Substitutions in a minibinder against a Steroidobacter tetratricopeptide repeat protein

Target sequence: MPEPVPAPVVREPTLSPASRALVNQAQIQLQSKNYPVAASSIERALRIEPGNPLLWIELGKVRQAEGNYVQAENMGRKAASMSVNAPRANSAAWSLIAESLRARGKNVQAREAELRAQGVR

Starting binder, 89 residues: DLEAEVERILYADEPTDIDLDIAAALIYQFALENPNVRMDPDELARIQRFQNEIDRAEREGDRRRERRLRRRLLRFLRRLWRRFLRAVQ

This is the structural model for those sequences.
Amino acid sequence: MPEPVPAPVVREPTLSPASRALVNQAQIQLQSKNYPVAASSIERALRIEPGNPLLWIELGKVRQAEGNYVQAENMGRKAASMSVNAPRANSAAWSLIAESLRARGKNVQAREAELRAQGVR
Amino acid sequence: DLEAEVERILYADEPTDIDLDIAAALIYQFALENPNVRMDPDELARIQRFQNEIDRAEREGDRRRERRLRRRLLRFLRRLWRRFLRAVQ
């Protein structure tokens, strides 16, 4: 008889107060198109919380805004790998991947990523 | 709670680079939450330059320069924090 498998625990990540402050700082800089400073703020938050997929998504958004869609996709994939038990964060990660793929003209791959963002697979 | 964490870091014996990044972020957030407190853009830029110089010293293995820069950043953050606390009294 197989052992009972415990129900998966859904754990949506949150930002620590310091990471939240750094994300706020990055968002202000992103509005001014100061991409290197915005990225630096998120990278400092990643030093504080390297395992938080929300920070990888935020960094990906900065790369996307500066037109670096390859890095934005890579950061989305990192976040997706870290959010298997966090459906909302995982969906956000796949949305970032899809947008980055669309921007690169990879429409078949983008549609697949959009489907993953919309539902569990 | 924010104030307590800032003071724990700023008055610890030898805060790490990560601790100093936390304190700087929380001090910035304190200024955003308190309308009588202003962090000058030049002050924010100076903190960021310290942080970048510390990172460079670490990458180059220059431990003496890294320690000196950490102490200077710590003194600057303490001075800034004391000014902010006076502004909200």

The site lay on helices of the target. It combined a mostly nonpolar patch (Pro17, Ala18, Ala21, Leu22 and Ile48), a stretch including Asn24, Gln25 and Ile28, and the positively charged Arg44 and Arg47. The starting binder laid its second helix over the patch and met the arginines with Asp21, Gln51, Asn52 and Asp55. All structures and binding effects here came from computation rather than measurement. Each design was compared with the template, meaning the best design up to that point.

As a result of changing binder alanine 25 to serine, predicted affinity was lost. In the second helix, Ala25 had rested against target Ala18 and Leu22, and with serine the complex could not be modelled reliably. A hydroxyl was probably a poor fit for such nonpolar surroundings.

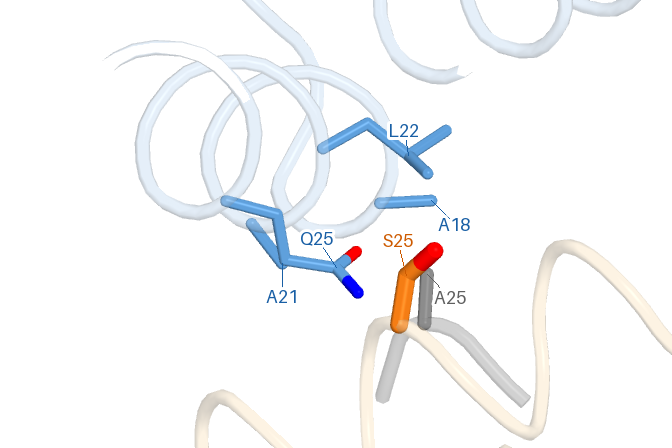
Alanine 25 to serine near target Ala18, Ala21, Leu22 and Gln25, with the old side chain gray, the new one orange and the target's residues blue. Throughout, dashed lines are the polar contacts of just the one model drawn; the text counts only contacts that most of the models share.

Carrying glutamate 33 to aspartate, the binder formed a stronger predicted interaction than the template. Neither side chain at this second-helix position kept in touch with the target, so the contacts did not explain the gain. This design became the template.

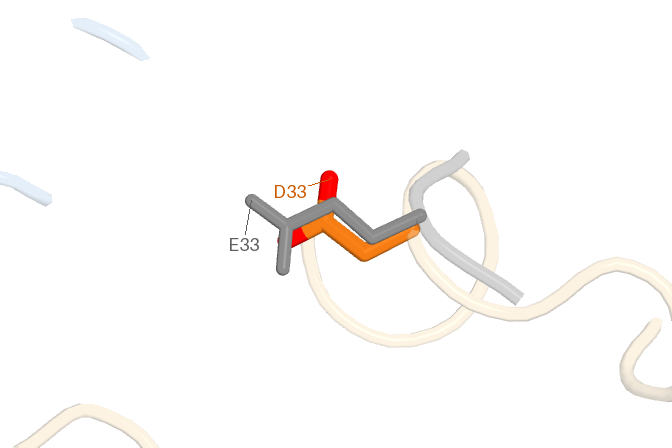
Glutamate 33 to aspartate, with no target residue near enough to draw.

As for alanine 25 to tyrosine together with asparagine 52 to tryptophan, the binder was predicted to bind far worse, and its position on the target became uncertain. Ala25 had fitted against target Ala18 and Leu22, while Asn52, in the third helix, had hydrogen-bonded to target Arg44. Crowding from either ring, or loss of that bond, could have been responsible.

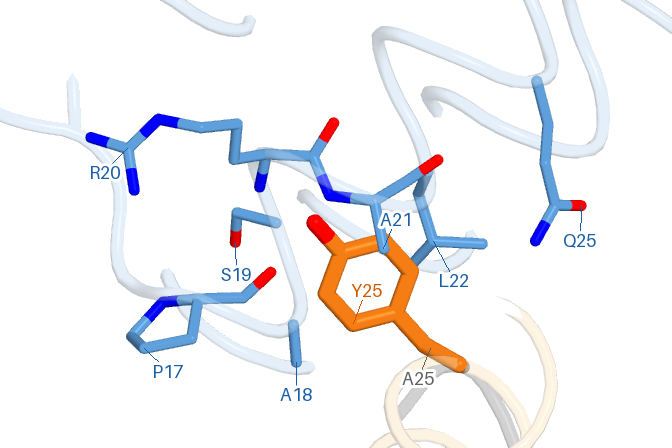
Alanine 25 to tyrosine, laid onto the earlier pose, near target Ala18, Ala21, Leu22 and Gln25.

In the variant with aspartate 21 to glutamine and leucine 26 to tryptophan, the modelled hold was far weaker, with no dependable docking arrangement. Asp21 had formed salt bridges with target Arg44 and Arg47, which neutral glutamine could not make. Leu26 had lain against target Pro17 and Ala18, where tryptophan may have been too bulky. The two effects could not be separated.

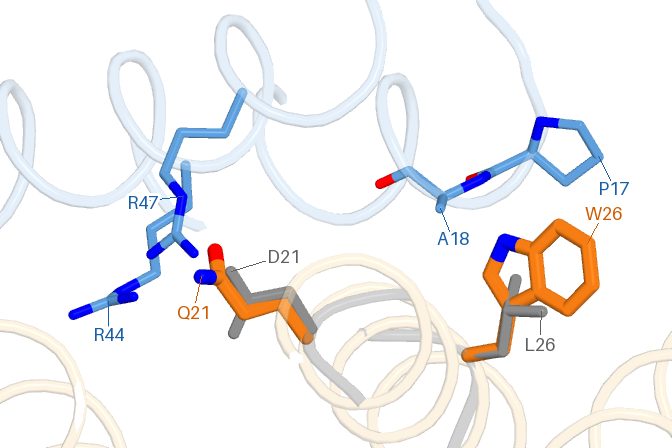
Aspartate 21 to glutamine and leucine 26 to tryptophan, laid onto the earlier pose, with target Pro17, Ala18, Arg44 and Arg47.

Changing tyrosine 28 to tryptophan brought a large gain in predicted affinity. From the second helix, Tyr28 had leaned on target Gln25. Trp28 kept that contact and also reached Ala21, Asn24 and Ile28. The broader indole ring probably buried more surface, since a flat aromatic face can cover nonpolar side chains and lie along amides as well. Trp28 joined Asp33 in the template.

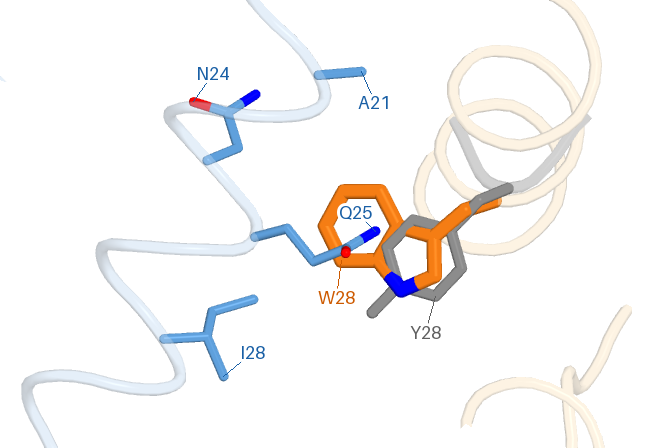
Tyrosine 28 to tryptophan, with target Ala21, Asn24, Gln25 and Ile28.

With leucine 26 to phenylalanine, the computed interaction was far weaker than the template's. Phe26 still met target Pro17 and Ala18, but binder Ile18 lost target Ile48 and binder Ala25 lost target Ala18. New packing of binder Asp21 on target Arg44 and binder Leu32 on target Ile28 did not make up for it. The rigid ring seemed to have shifted the helix on the nonpolar patch.

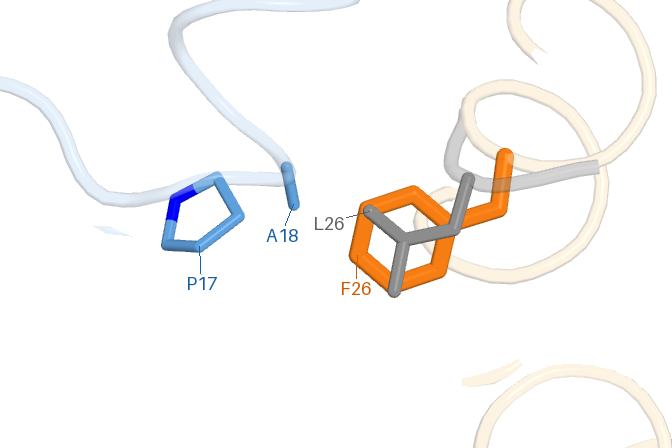
Leucine 26 to phenylalanine, with target Pro17 and Ala18.

As for arginine 38 to glutamate, the binder ended up binding worse in the prediction. This loop position had no lasting contact with the target before or after the charge reversal, leaving no direct explanation.

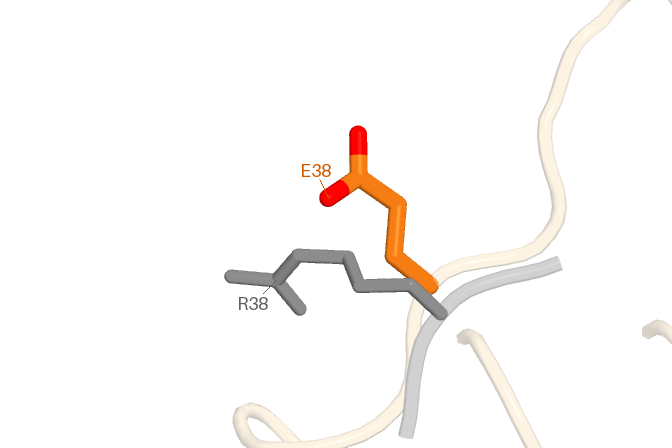
Arginine 38 to glutamate, with no target residue within drawing range.

In the isoleucine 18 to proline variant, the predicted hold was far weaker. Binder Ile18, early in the second helix, had packed against target Ile48, and the proline version had no trustworthy bound structure. Proline offers less nonpolar reach and constrains the backbone, so it may have both removed the contact and distorted the helix.

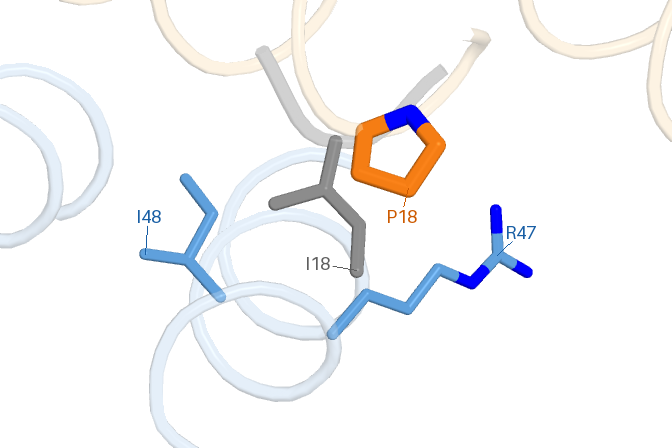
Isoleucine 18 to proline, with target Arg47 and Ile48.

As a result of changing alanine 25 to leucine, predicted affinity fell sharply, and the binder could not be placed with confidence. Leucine matched the nonpolar character of target Ala18 and Leu22, so size was the likely problem. Alanine's methyl group apparently filled the available space already.

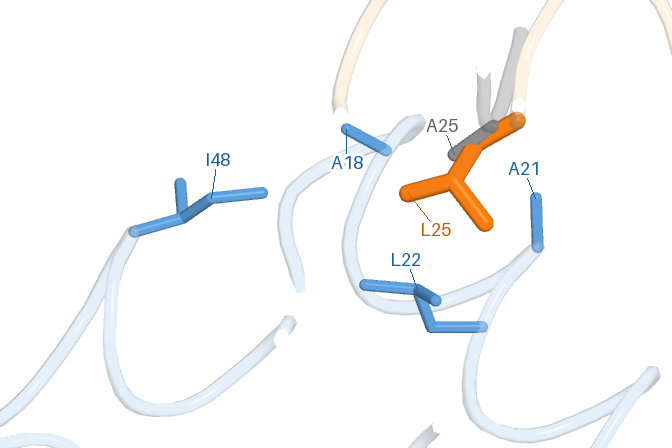
Alanine 25 to leucine, with target Ala18, Ala21, Leu22 and Ile48.

Carrying aspartate 17 to tyrosine, the binder formed a far weaker modelled interaction than the template. Asp17, in the second helix, had only grazed target Arg47. Tyr17 packed against that arginine and hydrogen-bonded to Arg44, but binder Ile18 came away from target Ile48. The new contacts probably did not repay the lost packing and the removal of a negative charge near the arginines.

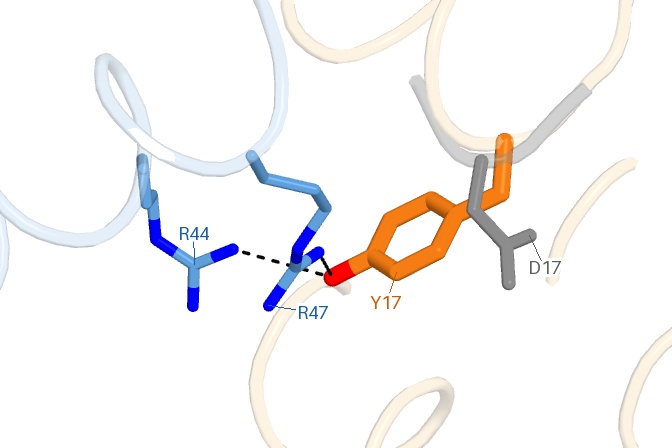
Aspartate 17 to tyrosine, with target Arg44 and Arg47.

As for arginine 38 to glutamate combined with aspartate 40 to serine, the binder was predicted to bind better. Neither loop position made steady contact with the target in either form, so the mechanism was unclear. Glu38 alone had been unfavorable on the same template, which suggested that Ser40 made the difference in this pairing, although it was never tried by itself. Both substitutions entered the template.

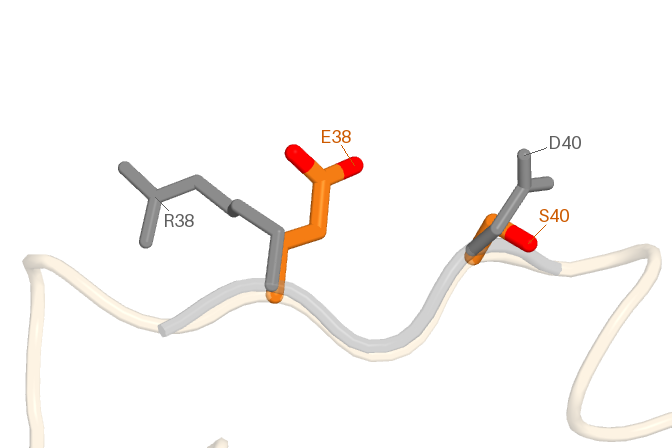
Arginine 38 to glutamate and aspartate 40 to serine, with no target residue close enough to show.

In the glutamine 48 to leucine variant, the computed hold was essentially unchanged. Both side chains only brushed target Gln25 and Val37 from the third helix, so leucine probably buried too little surface to matter. The template kept Gln48.

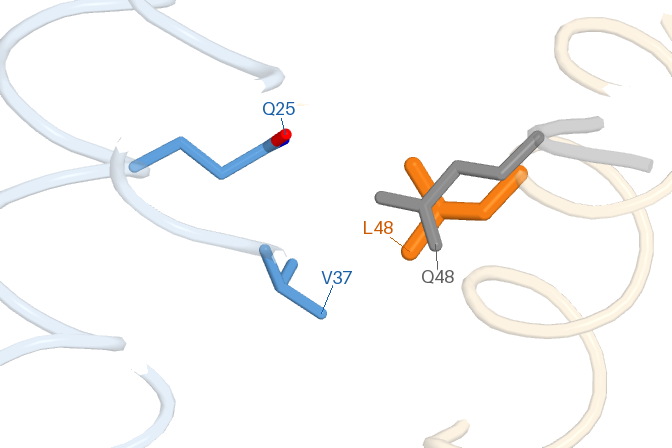
Glutamine 48 to leucine, with target Gln25 and Val37.

Changing isoleucine 18 to leucine along with glutamine 48 to valine caused a large loss of predicted affinity. Binder Leu18 kept the contact with target Ile48 and added Arg47, while binder Val48 traded faint contacts with target Gln25 and Val37 for an equally faint one with Arg44. Leucine's different branching might have altered the fit, or valine might have suited the helix poorly, but neither was tested alone.

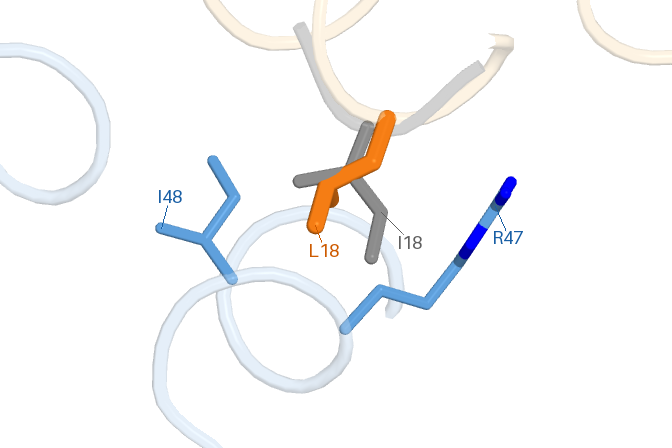
Isoleucine 18 to leucine, with target Arg47 and Ile48.

With leucine 32 to phenylalanine, the predicted interaction roughly matched the template's. Leu32, in the second helix, had made no consistent target contact, whereas Phe32 reached Ile28. Binder Trp28 already lay against that residue, so there may have been little left to gain. Leu32 stayed.

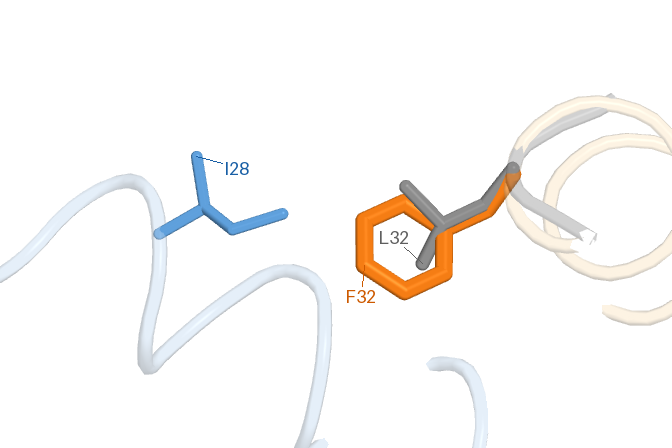
Leucine 32 to phenylalanine, with target Ile28.

As for leucine 73 to phenylalanine, the binder ended up with far worse predicted binding. This fourth-helix position had no stable target contact with either residue. The ring might have disturbed the binder's own packing, but the interface contacts gave no answer.

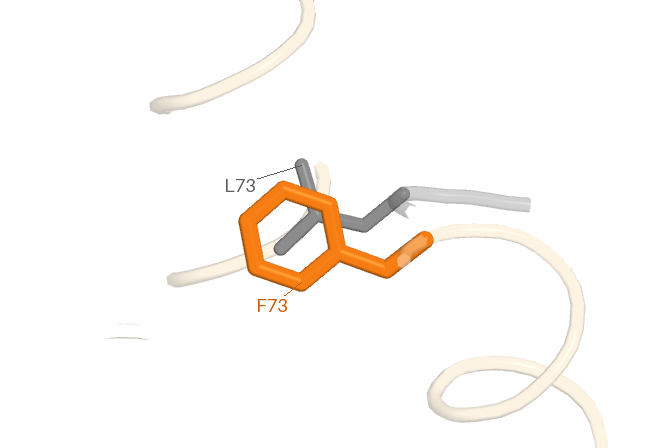
Leucine 73 to phenylalanine, with no target residue near enough to appear.

In the alanine 25 to valine variant, the modelled hold was far weaker. Val25 kept target Ala18 and Leu22 and added Ala21, but binder Leu26 lost target Ala18 and binder Trp28 lost target Ala21. Even this modest increase in size seemed to wedge the helices apart. Together with the other substitutions here, it pointed to a need for a side chain both small and nonpolar.

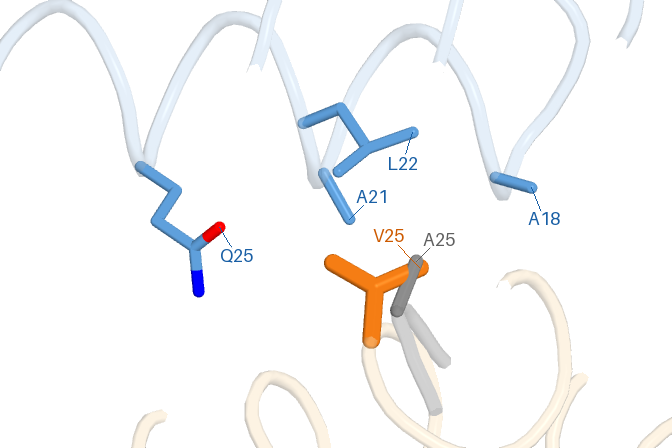
Alanine 25 to valine, with target Ala18, Ala21, Leu22 and Gln25.

The best design overall carried tyrosine 28 to tryptophan, glutamate 33 to aspartate, arginine 38 to glutamate and aspartate 40 to serine. It was predicted to bind far better than the starting binder, with a confidently modelled interface.

Final binder: DLEAEVERILYADEPTDIDLDIAAALIWQFALDNPNVEMSPDELARIQRFQNEIDRAEREGDRRRERRLRRRLLRFLRRLWRRFLRAVQ

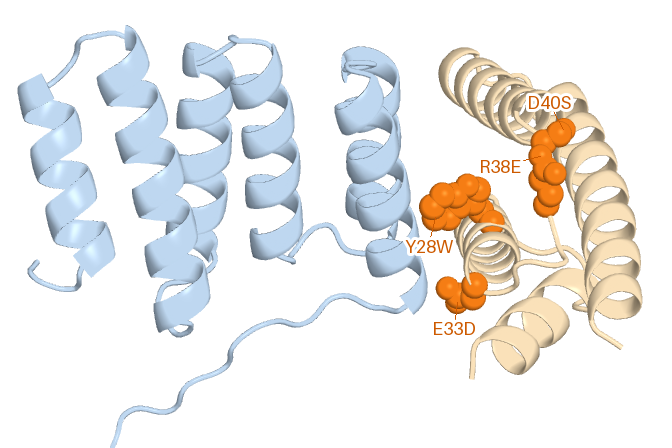
The whole final complex, with the target pale blue, the binder pale orange and the side chains that differ from the start as orange spheres.

For this target, the predictions favored a closely seated second helix. Binder Ile18 and Ile22 supplied aliphatic packing on target Ile48, with Ile22 also on Ala18. Binder position 25 needed alanine's small nonpolar side chain against target Ala18 and Leu22, and position 26 did better with leucine than an aromatic ring against Pro17 and Ala18. Extra bulk paid off at binder position 28, where tryptophan spanned target Ala21, Asn24, Gln25 and Ile28. Next to it, binder Gln29 packed on target Ala21 and hydrogen-bonded to Asn24.

The favored design met target Arg44 and Arg47 with salt bridges from Asp21 and Asp55, and Arg44 with hydrogen bonds from Gln51 and Asn52, though none of these binder residues was substituted alone. Asp33 and the Glu38 and Ser40 pair helped without steady target contact. The predictions argued against polarity or bulk at binder position 25, proline at 18, tyrosine at 17 and phenylalanine at 26 or 73, and more generally against gaining a contact at the cost of packing on the nonpolar patch.